# Substitutions in a nanobody against aminopeptidase N

The target was aminopeptidase N from Gammaproteobacteria.

Target sequence: MAYTNIGNNLVNKHYTYSNNMTDTLAALTSATQAKLACQDNLLADFEQKWQHDGLVMDKWFALQATRPEENVLQNVIQLMDHPSFNFNNPNRLRALVGTFAGQNLKAFHAIDGSGYRFLTDILIKLNKSNPQVASRLIEPLIRFARYDNQRQTLMKRALERISETEDLSRDLFEKIEKALQ

Starting nanobody, numbered sequentially along the chain: QVQLQESGGGLVMTGGSLRLSCAVSGRTFLLFAVAWFRQAPGKEREFVSGMAWVVGETYSADSVKDRFTISRDKTKNTVYLQMNSLKPEDTAVYYCAASEEPLTRRGRTVKGYDYWGQGTQVTVSS

A model of the two together, with the target as the first chain:
């Protein structure tokens, strides 16, 4: 309680007075990972300042994808409608979706299977437009053997649904076939 | 948890057009697929057209793919079925359905859908 208020003020001050991107992003990361009261204001301020710089916005998308919030998947889905997001830009897609699936292990592997179903939708769309990017983004699913039986069942189910895609690309077909053999 | 309400049905002449609407409400973040089904008198309910809810990709049955188009308005949480060049054999009750599972080409069956609307009647006359 007292430490939360002190941490919030310190992080807000560090963000406000930082003169370089590294310290600015570190402050923003601290605010979001610790769920500080200032986090939403700092995220909005960063967005406002940097919305025209795609490389900087990639960092903002990645940070959003790793938030330890119960509703982080819902937020990730909503951010796909953000004006700075472009599904056809591989770096932008990897920053939001790739980071969620690869780095937010708690949310991606949620026991309700919602993270796997989300990635399935993304991969089905990418199969048509950019199968090479799809081949990289499917990696979190094909590694199902590393997880408990319940998650393995859900992850295999996701792979099977992707394999039913019309005109499945050779890139995805080969990875799925190897994983399910 | 999720409610679906169809509208826009009615009587139309052969060759005419009609647009059906499906208002989707409730916990829509659970959904990964939305689809239209239809059921003619004495027949099984059959898949017409579907959409991946998150990414907007669509798929339609071969019998209607050149004439019917599924679409959505994200701001209104509404799914549409635009039906053109209507034929008497399109006469049916049309149902909106939604699923917590991703839309795939295979398995477009009633069993794949968790939520259903009440249906709206479409009648195509000679």
């Amino acid at each position: 309680m007292a430490y939360t208020n002190i941490g919030n003020n310190l992080v807000n001050k560090h963000y406000t007075y930082s003169n370089n991107m590294t310290d600015t992003l570190a402050a923003l990361t601290s605010a979001t990972q610790a769920k500080l009261a200032c986090q939403d204001n700092l995220l909005a301020d960063f967005e406002q300042k940097w919305q025209h710089d795609g490389l900087v916005m990639d960092k903002w998308f990645a940070l959003q994808a790793t938030r330890p919030e119960e509703n982080v998947l819902q937020n990730v889905i909503q951010l796909m409608d953000h004006p700075s997001f472009n599904f056809n830009n591989p770096n932008r897609l990897r920053a939001l979706v790739g980071t969620f699936a690869g780095q937010n292990l708690k949310a991606f592997h949620a026991i309700d299977g919602s993270g796997y179903r989300f990635l399935t939708d993304i991969l089905i769309k990418l199969n048509k437009s950019n199968p090479q990017v799809a081949s990289r983004l499917i990696e979190p699913l094909i590694r199902f053997a590393r997880y408990d039986n319940q998650r393995q069942t859900l992850m295999k189910r996701a792979l099977e649904r992707i394999s039913e895609t019309e005109d499945l690309s050779r890139d995805l077909f080969e990875k799925i076939e190897k994983a399910l053999q | 948890q999720v409610q679906l309400q169809e509208s826009g049905g009615g009587l139309v002449m052969t060759g005419g057009s009609l647009r059906l609407s499906c208002a989707v409400s409730g916990r829509t973040f659970l959904l990964f697929a939305v689809a239209w089904f239809r059921q003619a008198p004495g027949k099984e309910r059959e898949f017409v057209s579907g959409m991946a809810w998150v990414v907007g990709e669509t798929y339609s049955a071969d019998s209607v793919k050149d004439r019917f188009t599924i679409s959505r308005d994200k701001t209104k949480n509404t799914v549409y079925l635009q039906m053109n060049s209507l034929k008497p054999e399109d006469t049916a009750v049309y149902y909106c359905a939604a699923s917590e599972e991703p839309l795939t080409r295979r398995g477009r069956t009633v069993k794949g859908y968790d939520y259903w609307g009440q249906g709206t009647q479409v009648t195509v006359s000679s």

All structures and outcomes here were computed predictions, and none was confirmed by experiment.

## Phe32 to Val

Our first mutant changed the binder's Phe32 to Val in CDR1, where the aromatic ring had rested against the target's Arg117 and Phe118. Predicted affinity decreased sharply, and the nanobody could no longer be placed with confidence. Valine was probably too short to reach that surface.

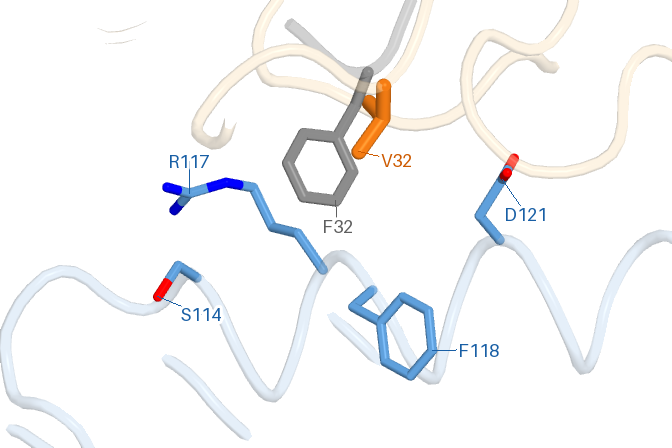
Binder Phe32 to Val, with the old side chain in gray, the new one in orange, and target Ser114, Arg117, Phe118 and Asp121 in blue. Throughout, dashed lines are the polar contacts of just the one model drawn; only those that persist from model to model count as bonds in the text.

## Pro102 to Tyr

Over in CDR3, the binder's Pro102, which lay against target Arg117 and Thr120, became Tyr. This mutant ranked far lower than its parent, the best design so far. No reliable complex emerged, perhaps because the loop needed proline's compact, rigid ring.

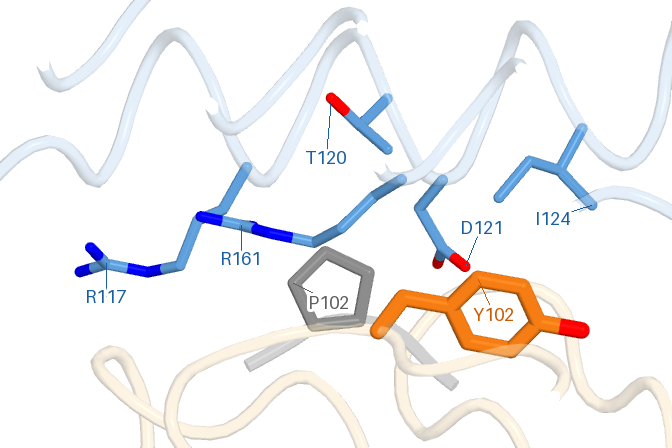
Binder Pro102 to Tyr, beside target Arg117, Thr120, Asp121, Ile124 and Arg161.

## Pro102 to Glu

Changing the same Pro102 to Glu offered an acid where proline had touched target Arg117 and Thr120. Computed binding went down steeply, and the binding geometry was uncertain. Any attraction to the arginine apparently could not replace the fit of proline.

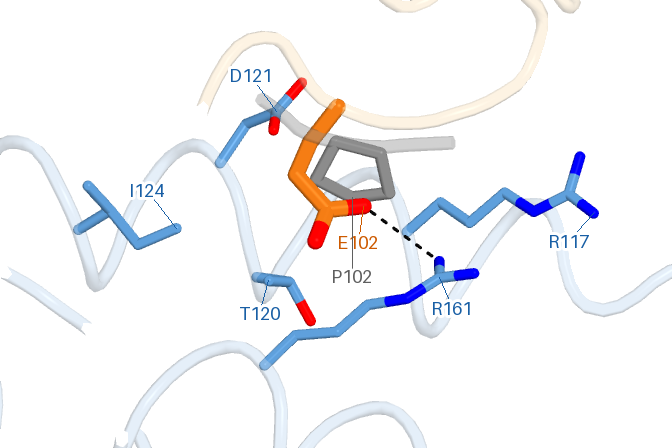
Binder Pro102 to Glu, near target Arg117, Thr120 and Asp121.

## Phe32 to Leu

Back in CDR1, Phe32 to Leu replaced the ring that met target Arg117 and Phe118. Predicted binding was about the same, and the parent stayed.

Leucine held on to target Arg117 and traded Phe118 for Asp121. Binder Val54 and Val55 also made new contacts with that aspartate, while others disappeared, including binder Phe29 with target Gln74. Leucine's extra length may explain why it was tolerated where valine was not.

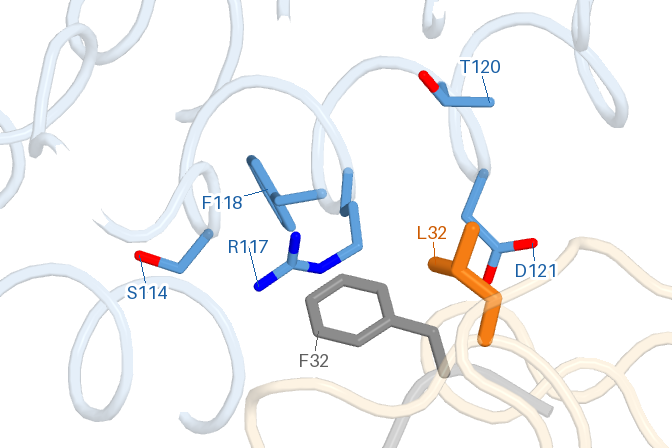
Binder Phe32 to Leu, among target Arg117, Phe118, Thr120 and Asp121.

## Glu101 to Thr

The binder's Glu101, in CDR3, leaned on target Arg161 and formed a salt bridge with it. Changing it to Thr was computed to be highly unfavorable and left no dependable pose. A short, neutral side chain presumably could not stand in for the charge pair.

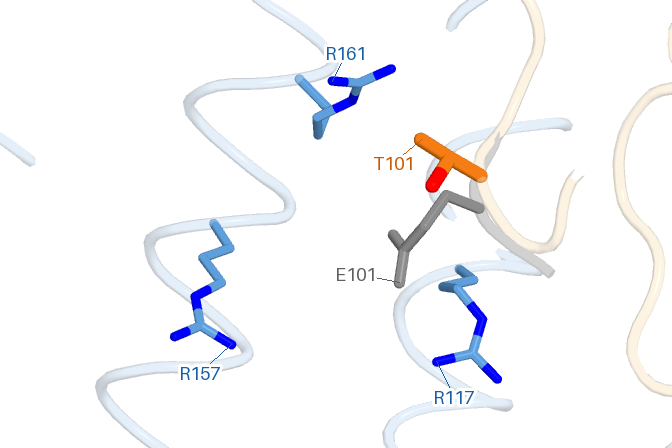
Binder Glu101 to Thr, with target Arg117, Arg157 and Arg161.

## Glu101 to Gly

Glu101 to Gly removed the binder side chain that paired with target Arg161. Predicted binding was much weaker, and the placement was again doubtful. Glycine may have loosened the loop, but the missing acid was the simplest explanation for both substitutions here.

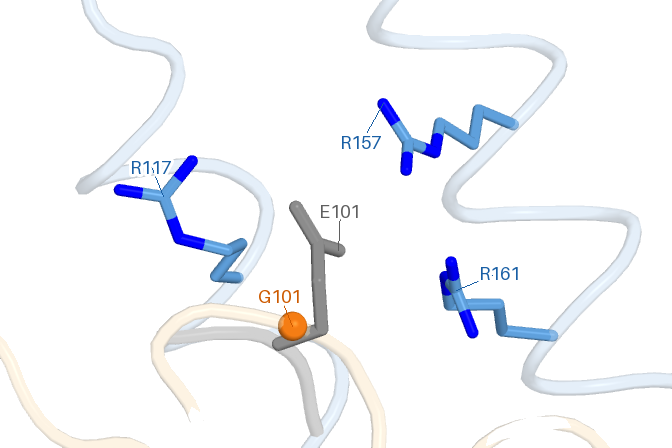
Binder Glu101 to Gly, laid onto the parent's pose beside target Arg117, Arg157 and Arg161.

## Glu57 to Asp

In CDR2, Glu57 to Asp shortened a binder acid that formed salt bridges with target Lys125 and Lys128. Predicted affinity increased, and this mutant became the parent.

Aspartate kept the packing and salt bridge with target Lys125 but gave up Lys128. Those contacts did not explain the gain, although a shorter side chain may lose less freedom on binding.

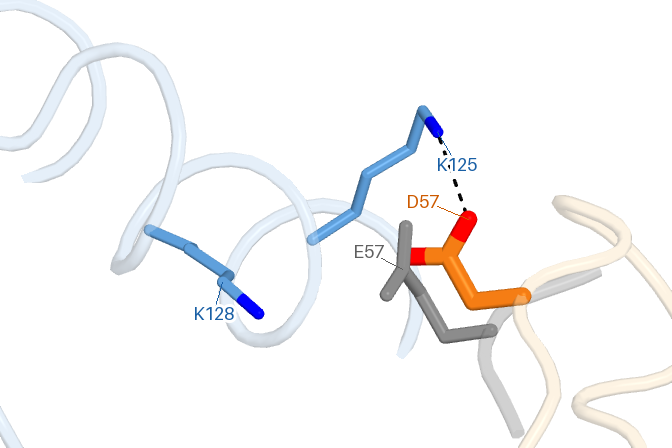
Binder Glu57 to Asp, with target Lys125 and Lys128.

## Pro102 to Tyr with Asp57 present

On the new parent, Pro102 to Tyr again replaced the binder proline beside target Arg117 and Thr120. Computed binding went down by a wide margin, so proline remained.

This time the nanobody shifted. Tyrosine made a hydrogen bond to the backbone of target Arg117 and touched that residue, Thr120, Arg157, Ala158 and Arg161. Meanwhile, binder Phe32 left target Phe118, and binder Glu101 and Arg108 lost their salt bridges to target Arg161 and Glu166. Making room for the ring seemed to cost more than it returned.

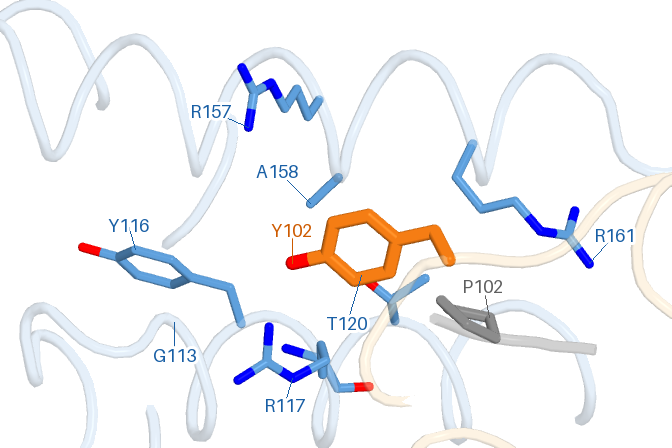
Binder Pro102 to Tyr, with the parent laid onto the new pose near target Arg117, Thr120, Arg157, Ala158 and Arg161.

## Ala52 to Arg

The binder's Ala52, in CDR2, only grazed target Asp121. With Ala52 to Arg, the mutant ranked higher, and the substitution was carried forward.

Arginine formed a salt bridge with target Asp121, hydrogen-bonded to its backbone, and lay along Ile124 and Lys125. Binder Phe32 and Pro102 also reached that aspartate, though binder Val54 and Val55 lost some contacts. The long, positive side chain probably filled unused space while meeting an opposite charge.

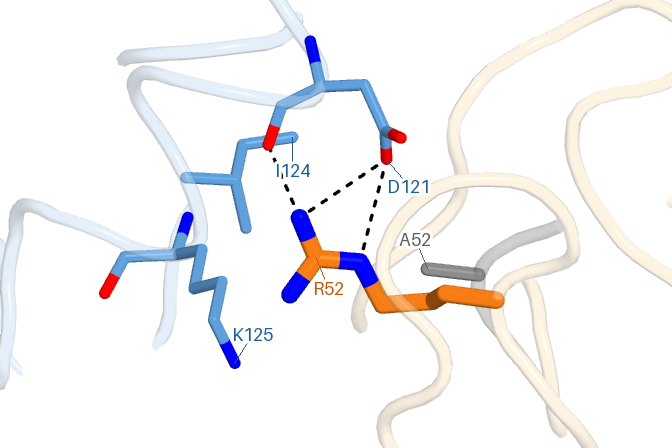
Binder Ala52 to Arg, with target Asp121, Ile124 and Lys125.

## Pro102 to Tyr with Arg52 present

Binder Pro102 now touched target Arg117, Thr120 and Asp121, and in this setting it was changed to Tyr. Predicted binding was far weaker than the parent's, with no trustworthy arrangement of the chains. The same result in three backgrounds suggested a problem local to this position.

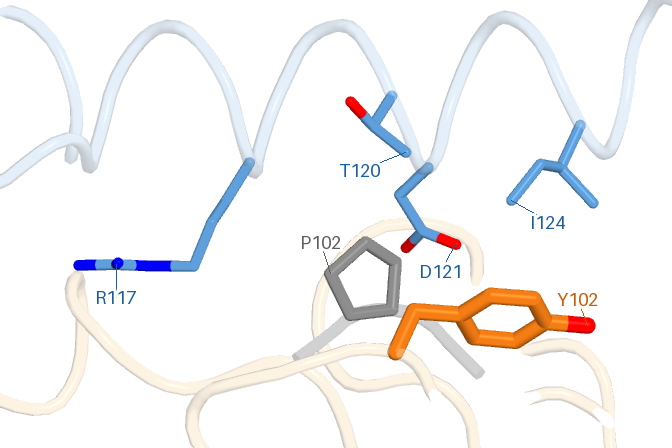
Binder Pro102 to Tyr, beside target Arg117, Thr120, Asp121 and Ile124.

## Val54 to Ile

Val54 to Ile enlarged a CDR2 side chain that sat on the target's hydrophobic Ile77 and Met80. The ranking hardly moved, and the parent was kept. Isoleucine touched the same residues, so its extra carbon appeared to add little.

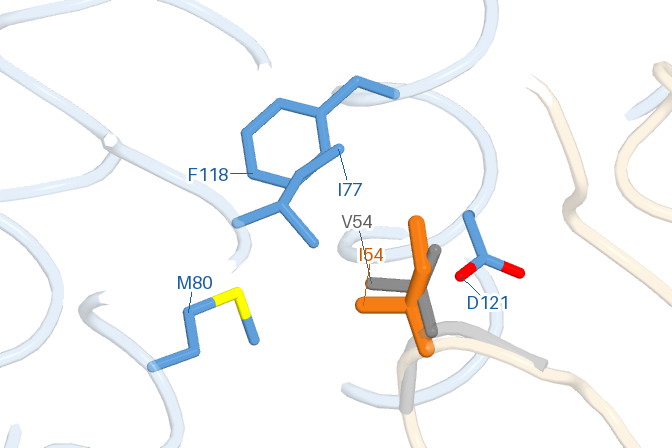
Binder Val54 to Ile, with target Ile77, Met80, Phe118 and Asp121.

## Arg105 to Lys

In CDR3, Arg105 to Lys altered a binder residue that just brushed target Glu164. Predicted affinity was essentially unchanged, and arginine stayed. Lysine made the same marginal contact with the same charge, which likely explained the small effect.

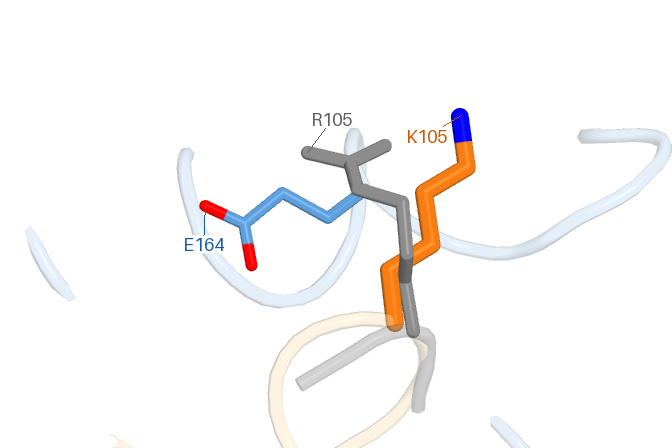
Binder Arg105 to Lys, near target Glu164.

## Val54 to Ile and Gly56 to Lys

This mutant combined Val54 to Ile with Gly56 to Lys in CDR2. The valine had touched target Ile77 and Met80, while the glycine had no consistent partner. Computed binding went up, and both substitutions passed into the parent.

Binder Lys56 formed a salt bridge with target Asp81, and Ile54 added target Phe118 to its contacts. Elsewhere, binder Thr104 gained packing against target Glu164, and binder Val55 lost it against target Asp121. Since isoleucine alone had been neutral, the lysine probably made the difference, either by itself or together with isoleucine.

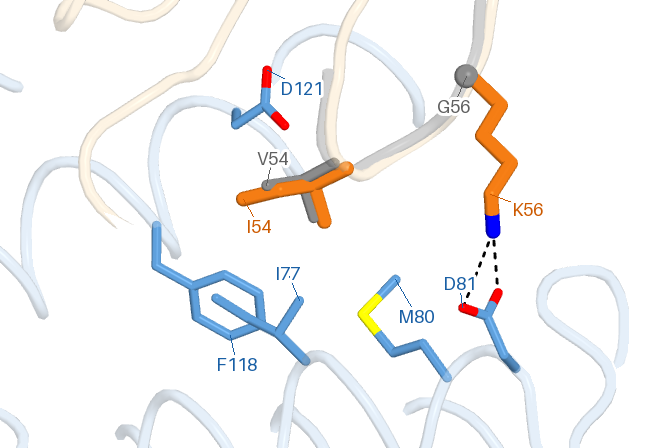
Binder Val54 to Ile and Gly56 to Lys, with target Ile77, Met80, Asp81 and Phe118.

## Phe29 to Leu

The binder's Phe29, in CDR1, rested on target Gln74 and was changed to Leu. The mutant ranked about level with the parent and was not adopted. Leucine found no lasting contact, suggesting that this edge of the interface contributed little.

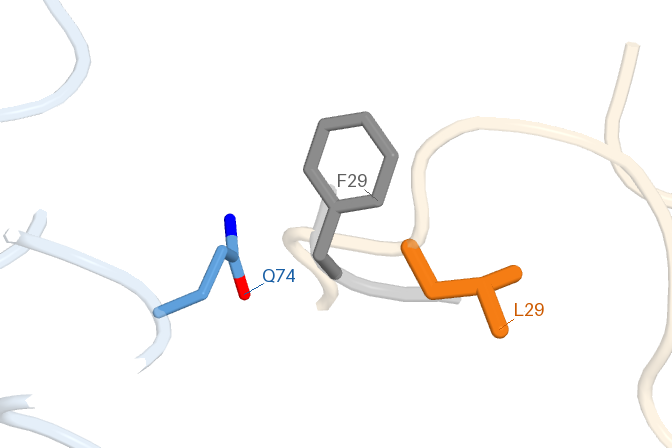
Binder Phe29 to Leu, near target Gln74.

## Pro102 to His

Pro102 to His put a polar ring where the binder met target Arg117, Thr120 and Asp121 and made a backbone hydrogen bond to Arg161. The substitution was computed to be strongly unfavorable and was dropped.

Histidine had no stable contact with the target. Despite a few new contacts elsewhere, binder Phe32 lost target Phe118 and binder Thr104 lost target Ile124. As with tyrosine and glutamate, the loop probably missed proline's shape and rigidity.

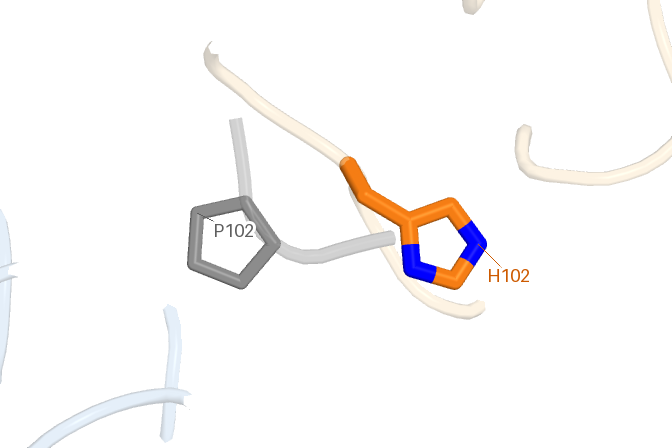
Binder Pro102 to His, with the parent laid onto the new pose and no target residue near enough to draw.

## Lys56 to His and Arg105 to Tyr

Here the binder carried Lys56 to His and Arg105 to Tyr. The lysine had paired with target Asp81, and the arginine had skimmed target Glu164, Thr165 and Glu166. Predicted affinity decreased, so neither substitution was kept.

Histidine made a hydrogen bond to target Asp81 in place of the salt bridge. Tyrosine scarcely reached target Glu164, and binder Thr104 lost its packing there. Losing the charge pair was a plausible cause, but neither substitution was tested alone.

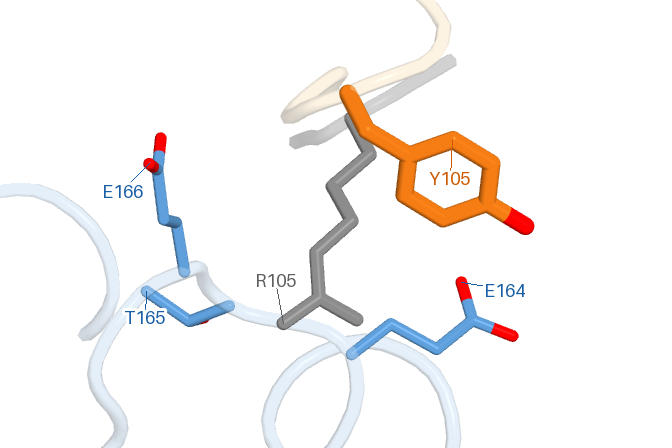
Binder Arg105 to Tyr, with target Glu164, Thr165 and Glu166.

## What the predictions favored

The best design carried Ala52 to Arg, Val54 to Ile, Gly56 to Lys and Glu57 to Asp, all in CDR2. It ranked far higher than the starting nanobody, and its interface was predicted with confidence.

Final sequence: QVQLQESGGGLVMTGGSLRLSCAVSGRTFLLFAVAWFRQAPGKEREFVSGMRWIVKDTYSADSVKDRFTISRDKTKNTVYLQMNSLKPEDTAVYYCAASEEPLTRRGRTVKGYDYWGQGTQVTVSS

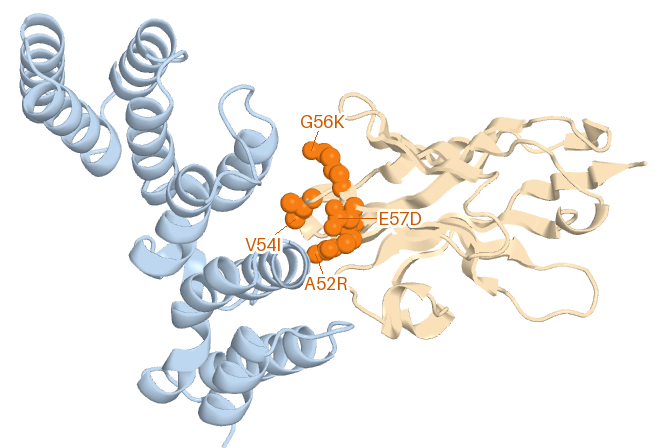
The whole final complex, with the target in pale blue, the binder in pale orange, and side chains that differ from the start as orange spheres.

So what did this target want? The predictions favored matched charges: binder Arg52 with target Asp121, binder Lys56 with target Asp81, binder Asp57 with target Lys125, and binder Glu101 with target Arg161. At binder position 57, the shorter acid was preferred.

They also favored a large hydrophobic side chain, Phe or Leu, at binder position 32 against target Arg117, and Val or Ile at position 54 against target Ile77 and Met80. Binder Pro102 fitted against target Arg117, Thr120 and Asp121. Binder Val55 and Thr104 added packing but were never varied, while positions 29 and 105 tolerated conservative substitutions.

The predictions argued against shrinking the binder's Phe32 to Val, removing the acid at 101, or combining His56 with Tyr105. Most consistently, they favored keeping proline at 102, where Tyr, Glu and His all made predicted binding much weaker, even when the newcomer found extra contacts of its own.